# Shaping a helical minibinder against a YfcL family protein

A glycine lies in the middle of the binding site on this YfcL family protein from Alteromonadaceae. Having no side chain, it leaves a low spot on a helix, among aromatic and aliphatic neighbours. What should a 78-residue minibinder set against such a surface?

The target sequence: MLPPAAAPQSVVEKIAKIESALDDVVNHGSDDELFIASYLQGHFAVEARQLEMQENATITLLDEKMQESLQQAFANNELEGDDAARVSALWAKLMSESR

The starting binder: SKIERYARTLIRIIRGLIEEVEGMVSTPDAARKLREVKEEFERVLRNGGKFIPLLRVLKKAFEDLAQVKVEAIIRARQ

Here is the predicted structure of the unmutated complex.
């Protein structure tokens, strides 16, 4: 069982909003959207769970960690066509929705 | 098809993540959790079926591996 979140409430709430948006796409989206959202959600789960344990967490830090994770994954993975660009675009959309 | 491509891509990614996490786990509990995720992943692959349900099960595997990885990172920092 994971320990309780240490991060500021505003960060925890943003993470929850992003999780909800991703779950909605995975459960109700098209096949294409399902793949893109599922790929992003896998990376997000890793970074979000780690960030929730940090008292100094910020939305900016979340974005930085996600960018690092996705860039490394793109360099190591053989995503085809414009799938990497679509993953990045979905992340940017989710971040912009909070401002 | 595009759905088959997506499933193959996600399977490859999950296998790579399993290998990464195997190198990170350091306790019997973490090793057991990883083994359980690996067994479920392989069971789903053997059963085949519709790719949409497969993608949803693969999402679960991704989430479980993420939890094991986070616990391993936290333990390494004490």
């Amino acid at each position: 069982m994971l320990p309780p979140a240490a991060a500021p409430q505003s960060v925890v709430e943003k993470i929850a909003k992003i999780e909800s948006a991703l779950d909605d796409v995975v459960n109700h989206g098209s096949d294409d959207e399902l793949f893109i959202a599922s790929y992003l959600q896998g990376h997000f789960a890793v970074e979000a769970r780690q960030l929730e344990m940090q008292e100094n967490a910020t939305i900016t830090l979340l974005d930085e960690k996600m960018q690092e994770s996705l860039q490394q994954a793109f360099a190591n993975n053989e995503l085809e066509g414009d799938d990497a660009a679509r993953v990045s675009a979905l992340w940017a959309k989710l971040m912009s929705e909070s401002r | 098809s595009k759905i088959e491509r997506y499933a193959r891509t996600l399977i490859r990614i999950i296998r790579g993540l399993i290998e990464e996490v195997e190198g990170m786990v350091s306790t019997p509990d973490a090793a057991r959790k990883l083994r359980e995720v690996k067994e479920e992943f392989e069971r789903v692959l053997r059963n085949g079926g519709k790719f949409i349900p497969l993608l949803r099960v693969l999402k679960k595997a991704f989430e479980d591996l993420a939890q094991v990885k986070v616990e391993a990172i936290i333990r390494a920092r004490q």

All structures and binding outcomes here are computed predictions, untested by experiment.

## The third helix and its base

What happens when the binder's third helix takes p.Phe62Ile/p.Lys69Pro/p.Glu71Arg? The variant is predicted to bind worse than the start and is dropped. The original residues rest against target Gly42, Val46 and Leu2, respectively. The variant cannot be placed reliably, so its contacts are unknown. Proline within a helix is a reasonable suspect, but the three replacements cannot be separated.

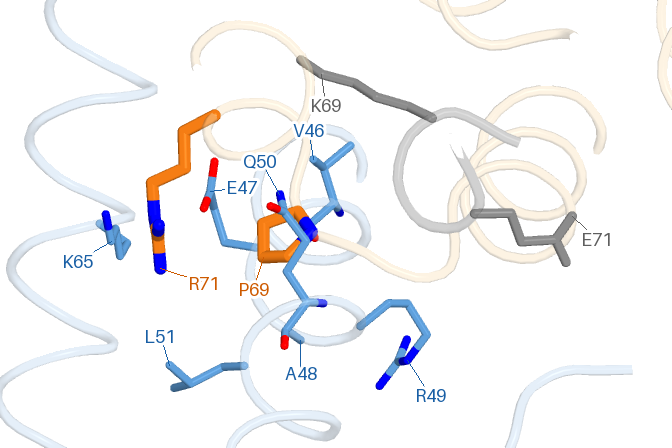
Replacements p.Glu71Arg/p.Lys69Pro are overlaid on the earlier pose near target Val46, Arg49 and Gln50, with old side chains gray, new ones orange and target residues blue. Here and below, any dashes link polar atoms that lie close in one sampled model; the description keeps to bonds found in a majority of the models.

Does p.Arg56Lys, in the same helix, make a difference? Predicted affinity is about level, and the start remains the running best. Arginine hydrogen-bonds to target Val26 and Asn27, whereas lysine only grazes Val26 and Leu34. Those bonds apparently contribute little.

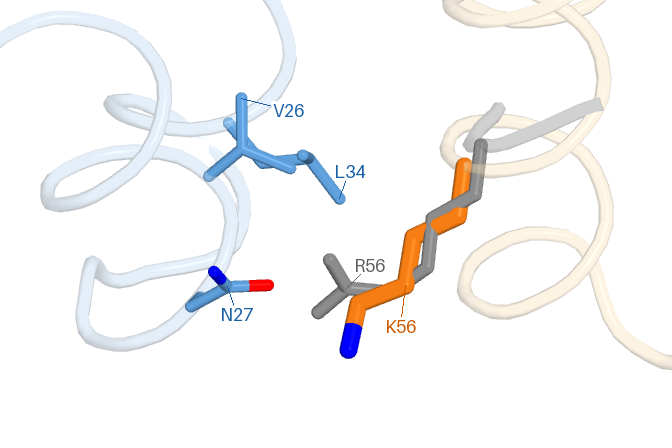
Replacement p.Arg56Lys is shown with target Val26, Asn27 and Leu34.

What about p.Pro53Ala, near the beginning of that helix? Predicted affinity rises sharply, and this becomes the running best. Neither residue keeps a contact with the target. Elsewhere, binder Leu10 gains target Ser38, and binder Arg56 loses its bond to the target's Val26 backbone. Alanine may make the helix more regular, an inference the contacts cannot confirm.

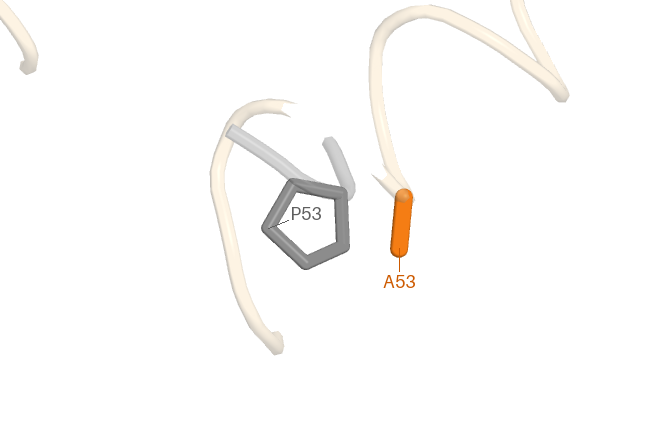
Replacement p.Pro53Ala is shown with no target residue near enough to draw.

How does the third helix respond to p.Phe51Tyr/p.Ala66Arg/p.Val70Gln? The predicted loss is large. Before, Phe51 meets target Asp31, Ala66 meets target Ala45 and Val46, and Val70 meets target Leu2, Arg49 and Gln50. Afterwards no dependable arrangement emerges. Longer polar side chains may fit poorly where two compact nonpolar ones sat.

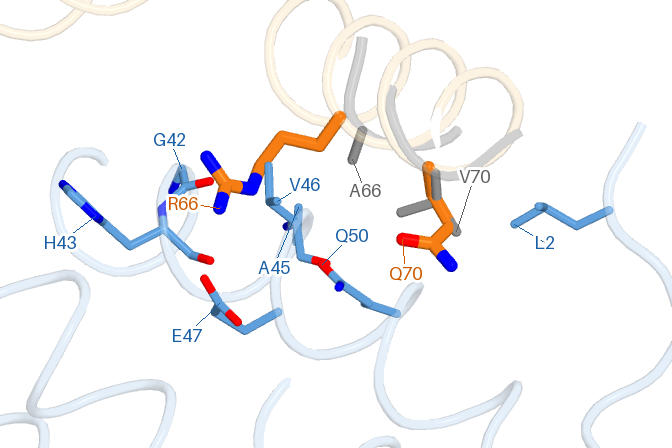
Replacements p.Val70Gln/p.Ala66Arg are overlaid on the earlier pose near target Leu2, Ala45, Val46 and Gln50.

## The acidic edge and the central helix of the target

What does p.Arg5His do in the binder's first helix? Predicted affinity falls. Histidine still leans on target Glu80 but lacks arginine's salt bridges to Glu80 and Asp83. Shorter and mostly uncharged, it is probably a poorer partner for this acidic patch.

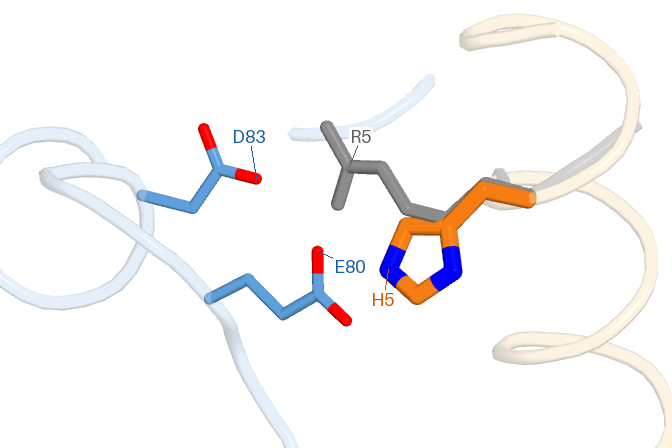
Replacement p.Arg5His is shown with target Glu80 and Asp83.

And p.Ala66Leu alone, midway along the third helix? It is predicted to bind far worse. Alanine sits against target Ala45 and Val46, while leucine touches Gly42 and Val46. The binder's far end gains contacts, but its Leu10 leaves target Ser38 and Tyr39, and its Ile52 leaves target Leu34. The extra bulk seems to shift the whole binder.

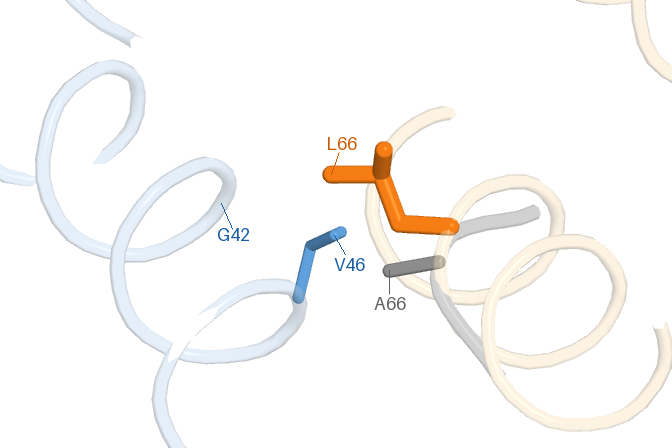
Replacement p.Ala66Leu is shown with target Gly42 and Val46, the old binder overlaid on the new pose.

Suppose the third helix carries p.Phe51Asn/p.Phe62His/p.Glu71Gln? Predicted affinity drops steeply. Asn51 gives up target Asp31, while His62 still covers target Gly42. Gln71 touches target Leu2 without glutamate's hydrogen bonds to the Met1 and Leu2 backbone. Despite some new contacts elsewhere, binder Ala66 also parts from target Ala45 and Val46. No single replacement can be blamed.

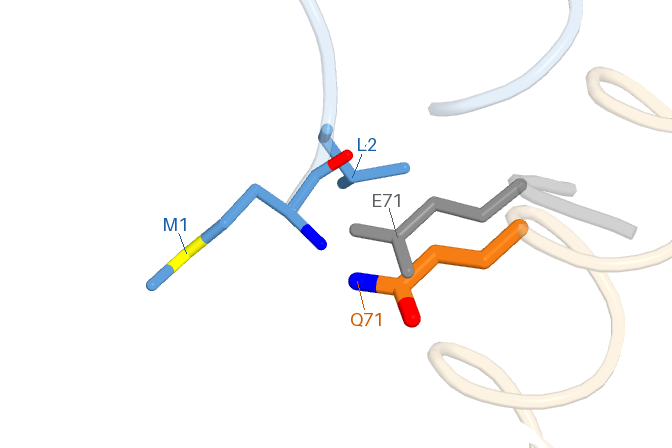
Replacement p.Glu71Gln is shown with target Met1 and Leu2.

What follows from p.Ile13Arg/p.Phe51Met/p.Glu71Thr, spread over the first and third helices? The result is a predicted loss. Arg13 keeps isoleucine's contact with target Tyr39, adding a hydrogen bond to His43 and a salt bridge to Glu78. However, Met51 lets go of target Asp31, and Thr71 loses the backbone bonds, only brushing target Leu2. New polar contacts evidently do not guarantee a net gain.

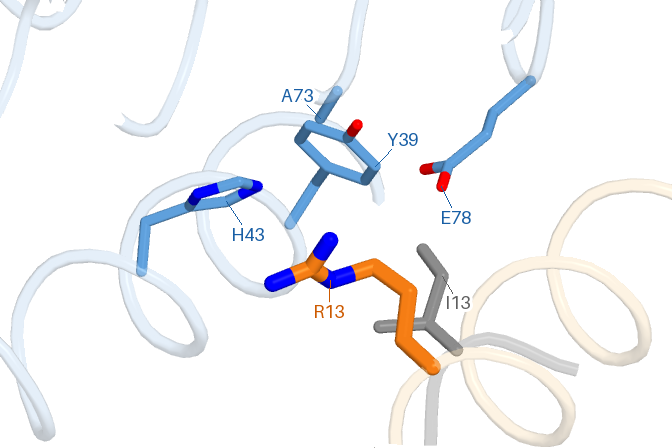
Replacement p.Ile13Arg is shown with target Tyr39, His43, Ala73 and Glu78.

Where does p.Lys59His/p.Val70Leu, both in the third helix, leave us? With a large predicted loss, so the running best still carries only p.Pro53Ala. Lys59 forms a salt bridge with target Asp23, and Val70 nestles among target Leu2, Arg49 and Gln50. Lost charge or added bulk could matter, but the variant's placement is too uncertain to tell.

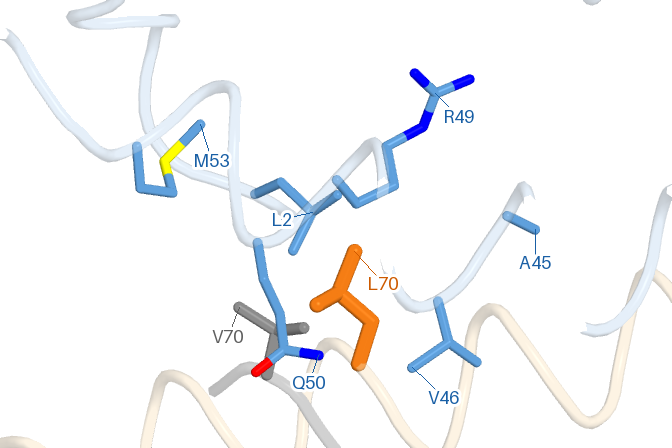
Replacement p.Val70Leu is shown with target residues including Leu2, Arg49, Gln50 and Met53.

## Behind the contact face

What comes of p.Val21Ser/p.Lys50Leu, in the first helix and the loop before the third? The predicted gain is large, and both replacements join the running best. Neither position holds on to the target, before or after. Yet binder Arg12 gains a salt bridge to target Glu80 as Arg5 loses its own. Binder Phe51 and Leu58 reach target Phe35 and Ser38, respectively, while binder Leu10 leaves Ser38 and Tyr39. The helices may settle differently, though the contacts do not reveal which replacement is responsible.

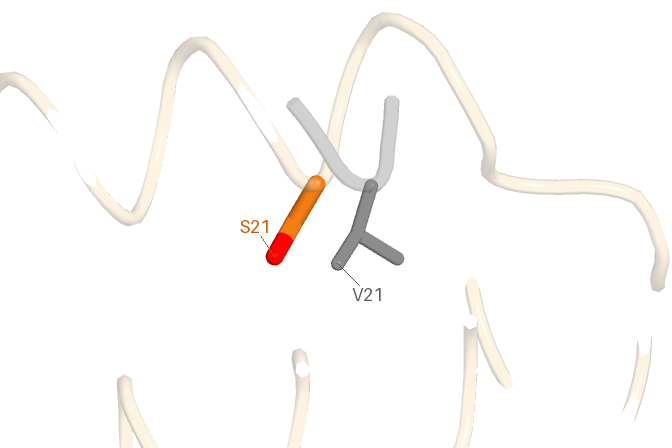
Replacement p.Val21Ser is shown with no target residue within drawing range.

## Along the target from Asp32 to Met53

How does p.Tyr6Ile/p.Ala66Ser/p.Arg77Lys fare, spanning both ends of the interface? It is predicted to bind far worse. Ile6 retains target Phe35 but loses tyrosine's hydrogen bonds to Asp32 and Arg86. Ser66 keeps target Val46 and loses Arg49, and Lys77 gives up a faint touch on target Met53. Any of these losses could contribute.

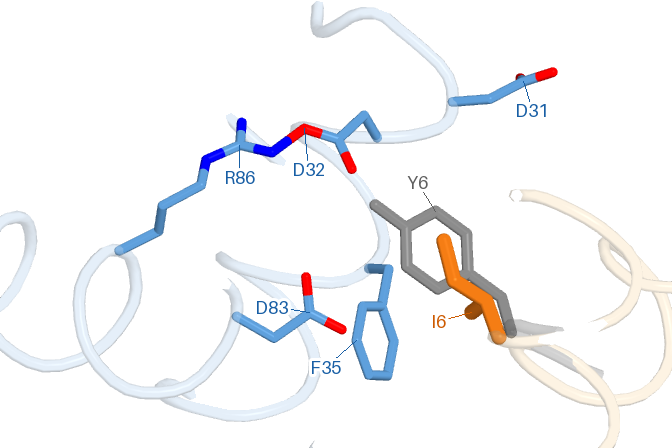
Replacement p.Tyr6Ile is shown with target residues including Asp32, Phe35 and Arg86.

What if the first and third helices take p.Arg12Asn/p.Ile13Thr/p.Leu55Arg? Predicted affinity falls a long way. Asn12 loses the salt bridge to target Glu80 and the bond to the Glu78 backbone, although binder Arg5 regains Glu80. Thr13 merely skims target Tyr39, where isoleucine lay against both Tyr39 and Glu78. Arg55 keeps target Leu34 and adds Val26, but its charge may be unwelcome beside these nonpolar residues.

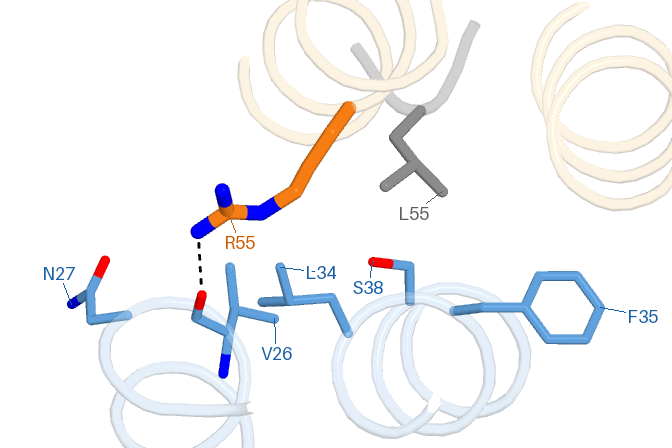
Replacement p.Leu55Arg is shown with target residues including Val26, Leu34 and Ser38.

What do two aromatic rings, p.Ala66Phe/p.Arg77Trp, do on the third helix? They bring a large predicted loss. Ala66 fits against target Val46 and Arg49, and Arg77 just reaches target Met53, but the variant yields no trustworthy complex. Crowding at position 66 would agree with the leucine trial, although tryptophan's share is unknown.

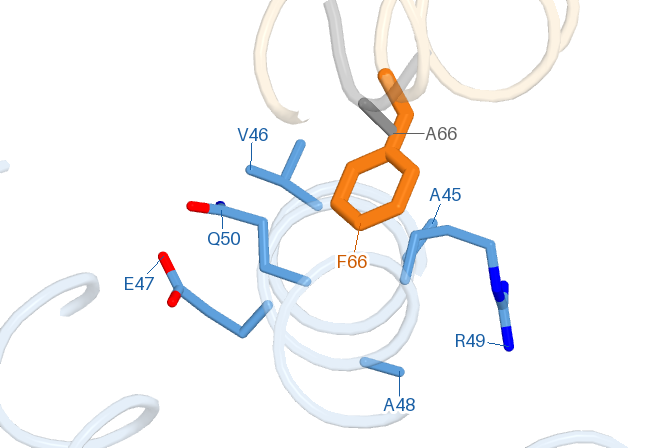
Replacement p.Ala66Phe is overlaid on the earlier pose beside target Ala45 through Gln50.

What about p.Tyr6Met by itself, in the first helix? This variant is predicted to bind far worse. Methionine preserves the contact with target Phe35, but neither the packing against Asp32 nor the hydrogen bonds to Asp32 and Arg86. As with isoleucine, a nonpolar side chain appears to do only part of the job of tyrosine's ring and hydroxyl.

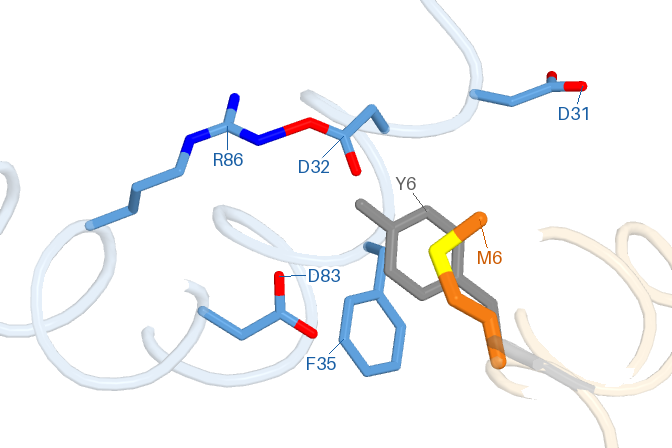
Replacement p.Tyr6Met is shown with target residues including Asp32, Phe35 and Arg86.

And p.Leu55His alone, early in the third helix? Predicted affinity falls sharply. Histidine still meets target Leu34 and adds a hydrogen bond to Ser38, while binder Leu65 and Val70 lose target Val46 and Met53, respectively. Together with the arginine variant, this suggests that target Leu34 is better matched by a nonpolar partner.

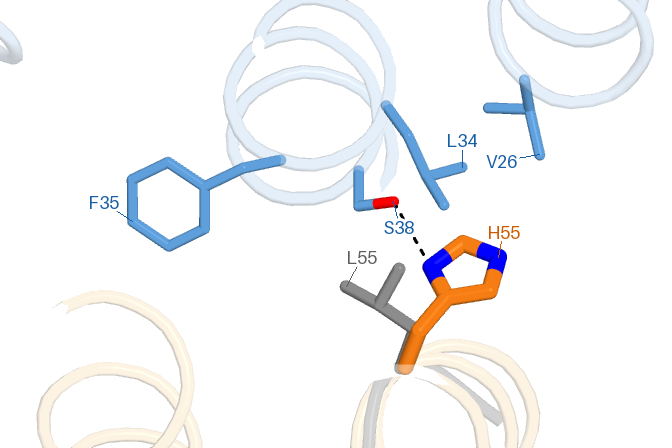
Replacement p.Leu55His is shown with target Val26, Leu34, Phe35 and Ser38.

What results from p.Ala30Ser/p.Phe62Tyr/p.Asp64Val, across the second and third helices? The design is predicted to bind better and becomes the running best. Tyr62 lies over target Gly42 and His43 as phenylalanine did, and adds a hydrogen bond to His43. Positions 30 and 64 have no lasting target contact in either form. Binder Asp29 and Arg77 gain bonds to the target backbone at Met1 and Met53, respectively. The new hydroxyl is an appealing explanation, but no variant isolates it.

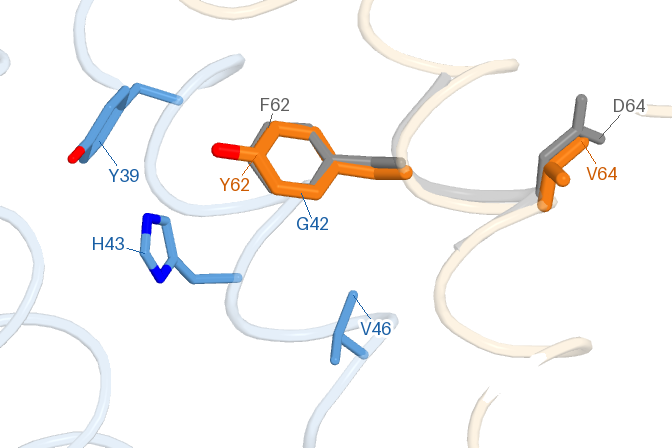
Replacements p.Phe62Tyr/p.Asp64Val are shown with target Tyr39, Gly42, His43 and Val46.

## The whole interface

The best design overall carries p.Val21Ser/p.Ala30Ser/p.Lys50Leu/p.Pro53Ala/p.Phe62Tyr/p.Asp64Val. It is predicted to bind far better than the start, with a confidently modelled interface.

Its sequence: SKIERYARTLIRIIRGLIEESEGMVSTPDSARKLREVKEEFERVLRNGGLFIALLRVLKKAYEVLAQVKVEAIIRARQ

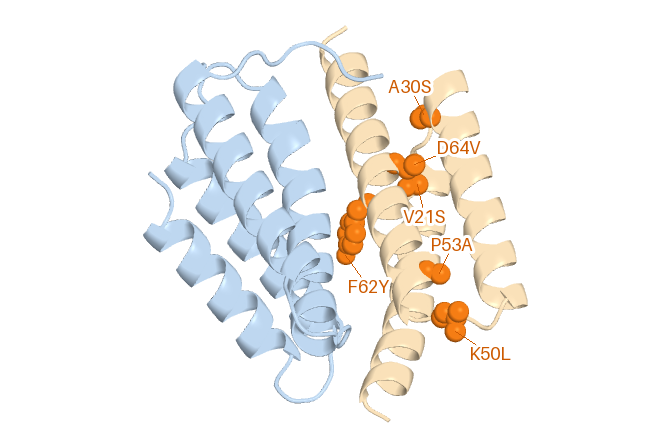
The final complex shows the target in pale blue and the binder in pale orange, with side chains that differ from the start as orange spheres.

So what does this target want? At the acidic edge, the predictions favor arginine at binder position 5 and, less certainly, 12, finally paired with target Asp83 and Glu80. They favor tyrosine at 6, serving both target Asp32 and Phe35, and nonpolar leucine at 55 against target Leu34. Beside target Val46, they favor a small alanine at 66.

Evidence from combined replacements is less direct. It supports Phe51 near target Asp31 and Phe35, a phenylalanine or tyrosine ring at 62 over target Gly42, and compact Val70 among target Leu2, Arg49 and Met53.

The predictions discourage bulk at 66, polar side chains at 55, purely nonpolar ones at 6, and proline in the third helix. They also reward attention to the binder's supporting structure, since both large predicted gains come from positions with no stable contact with the target.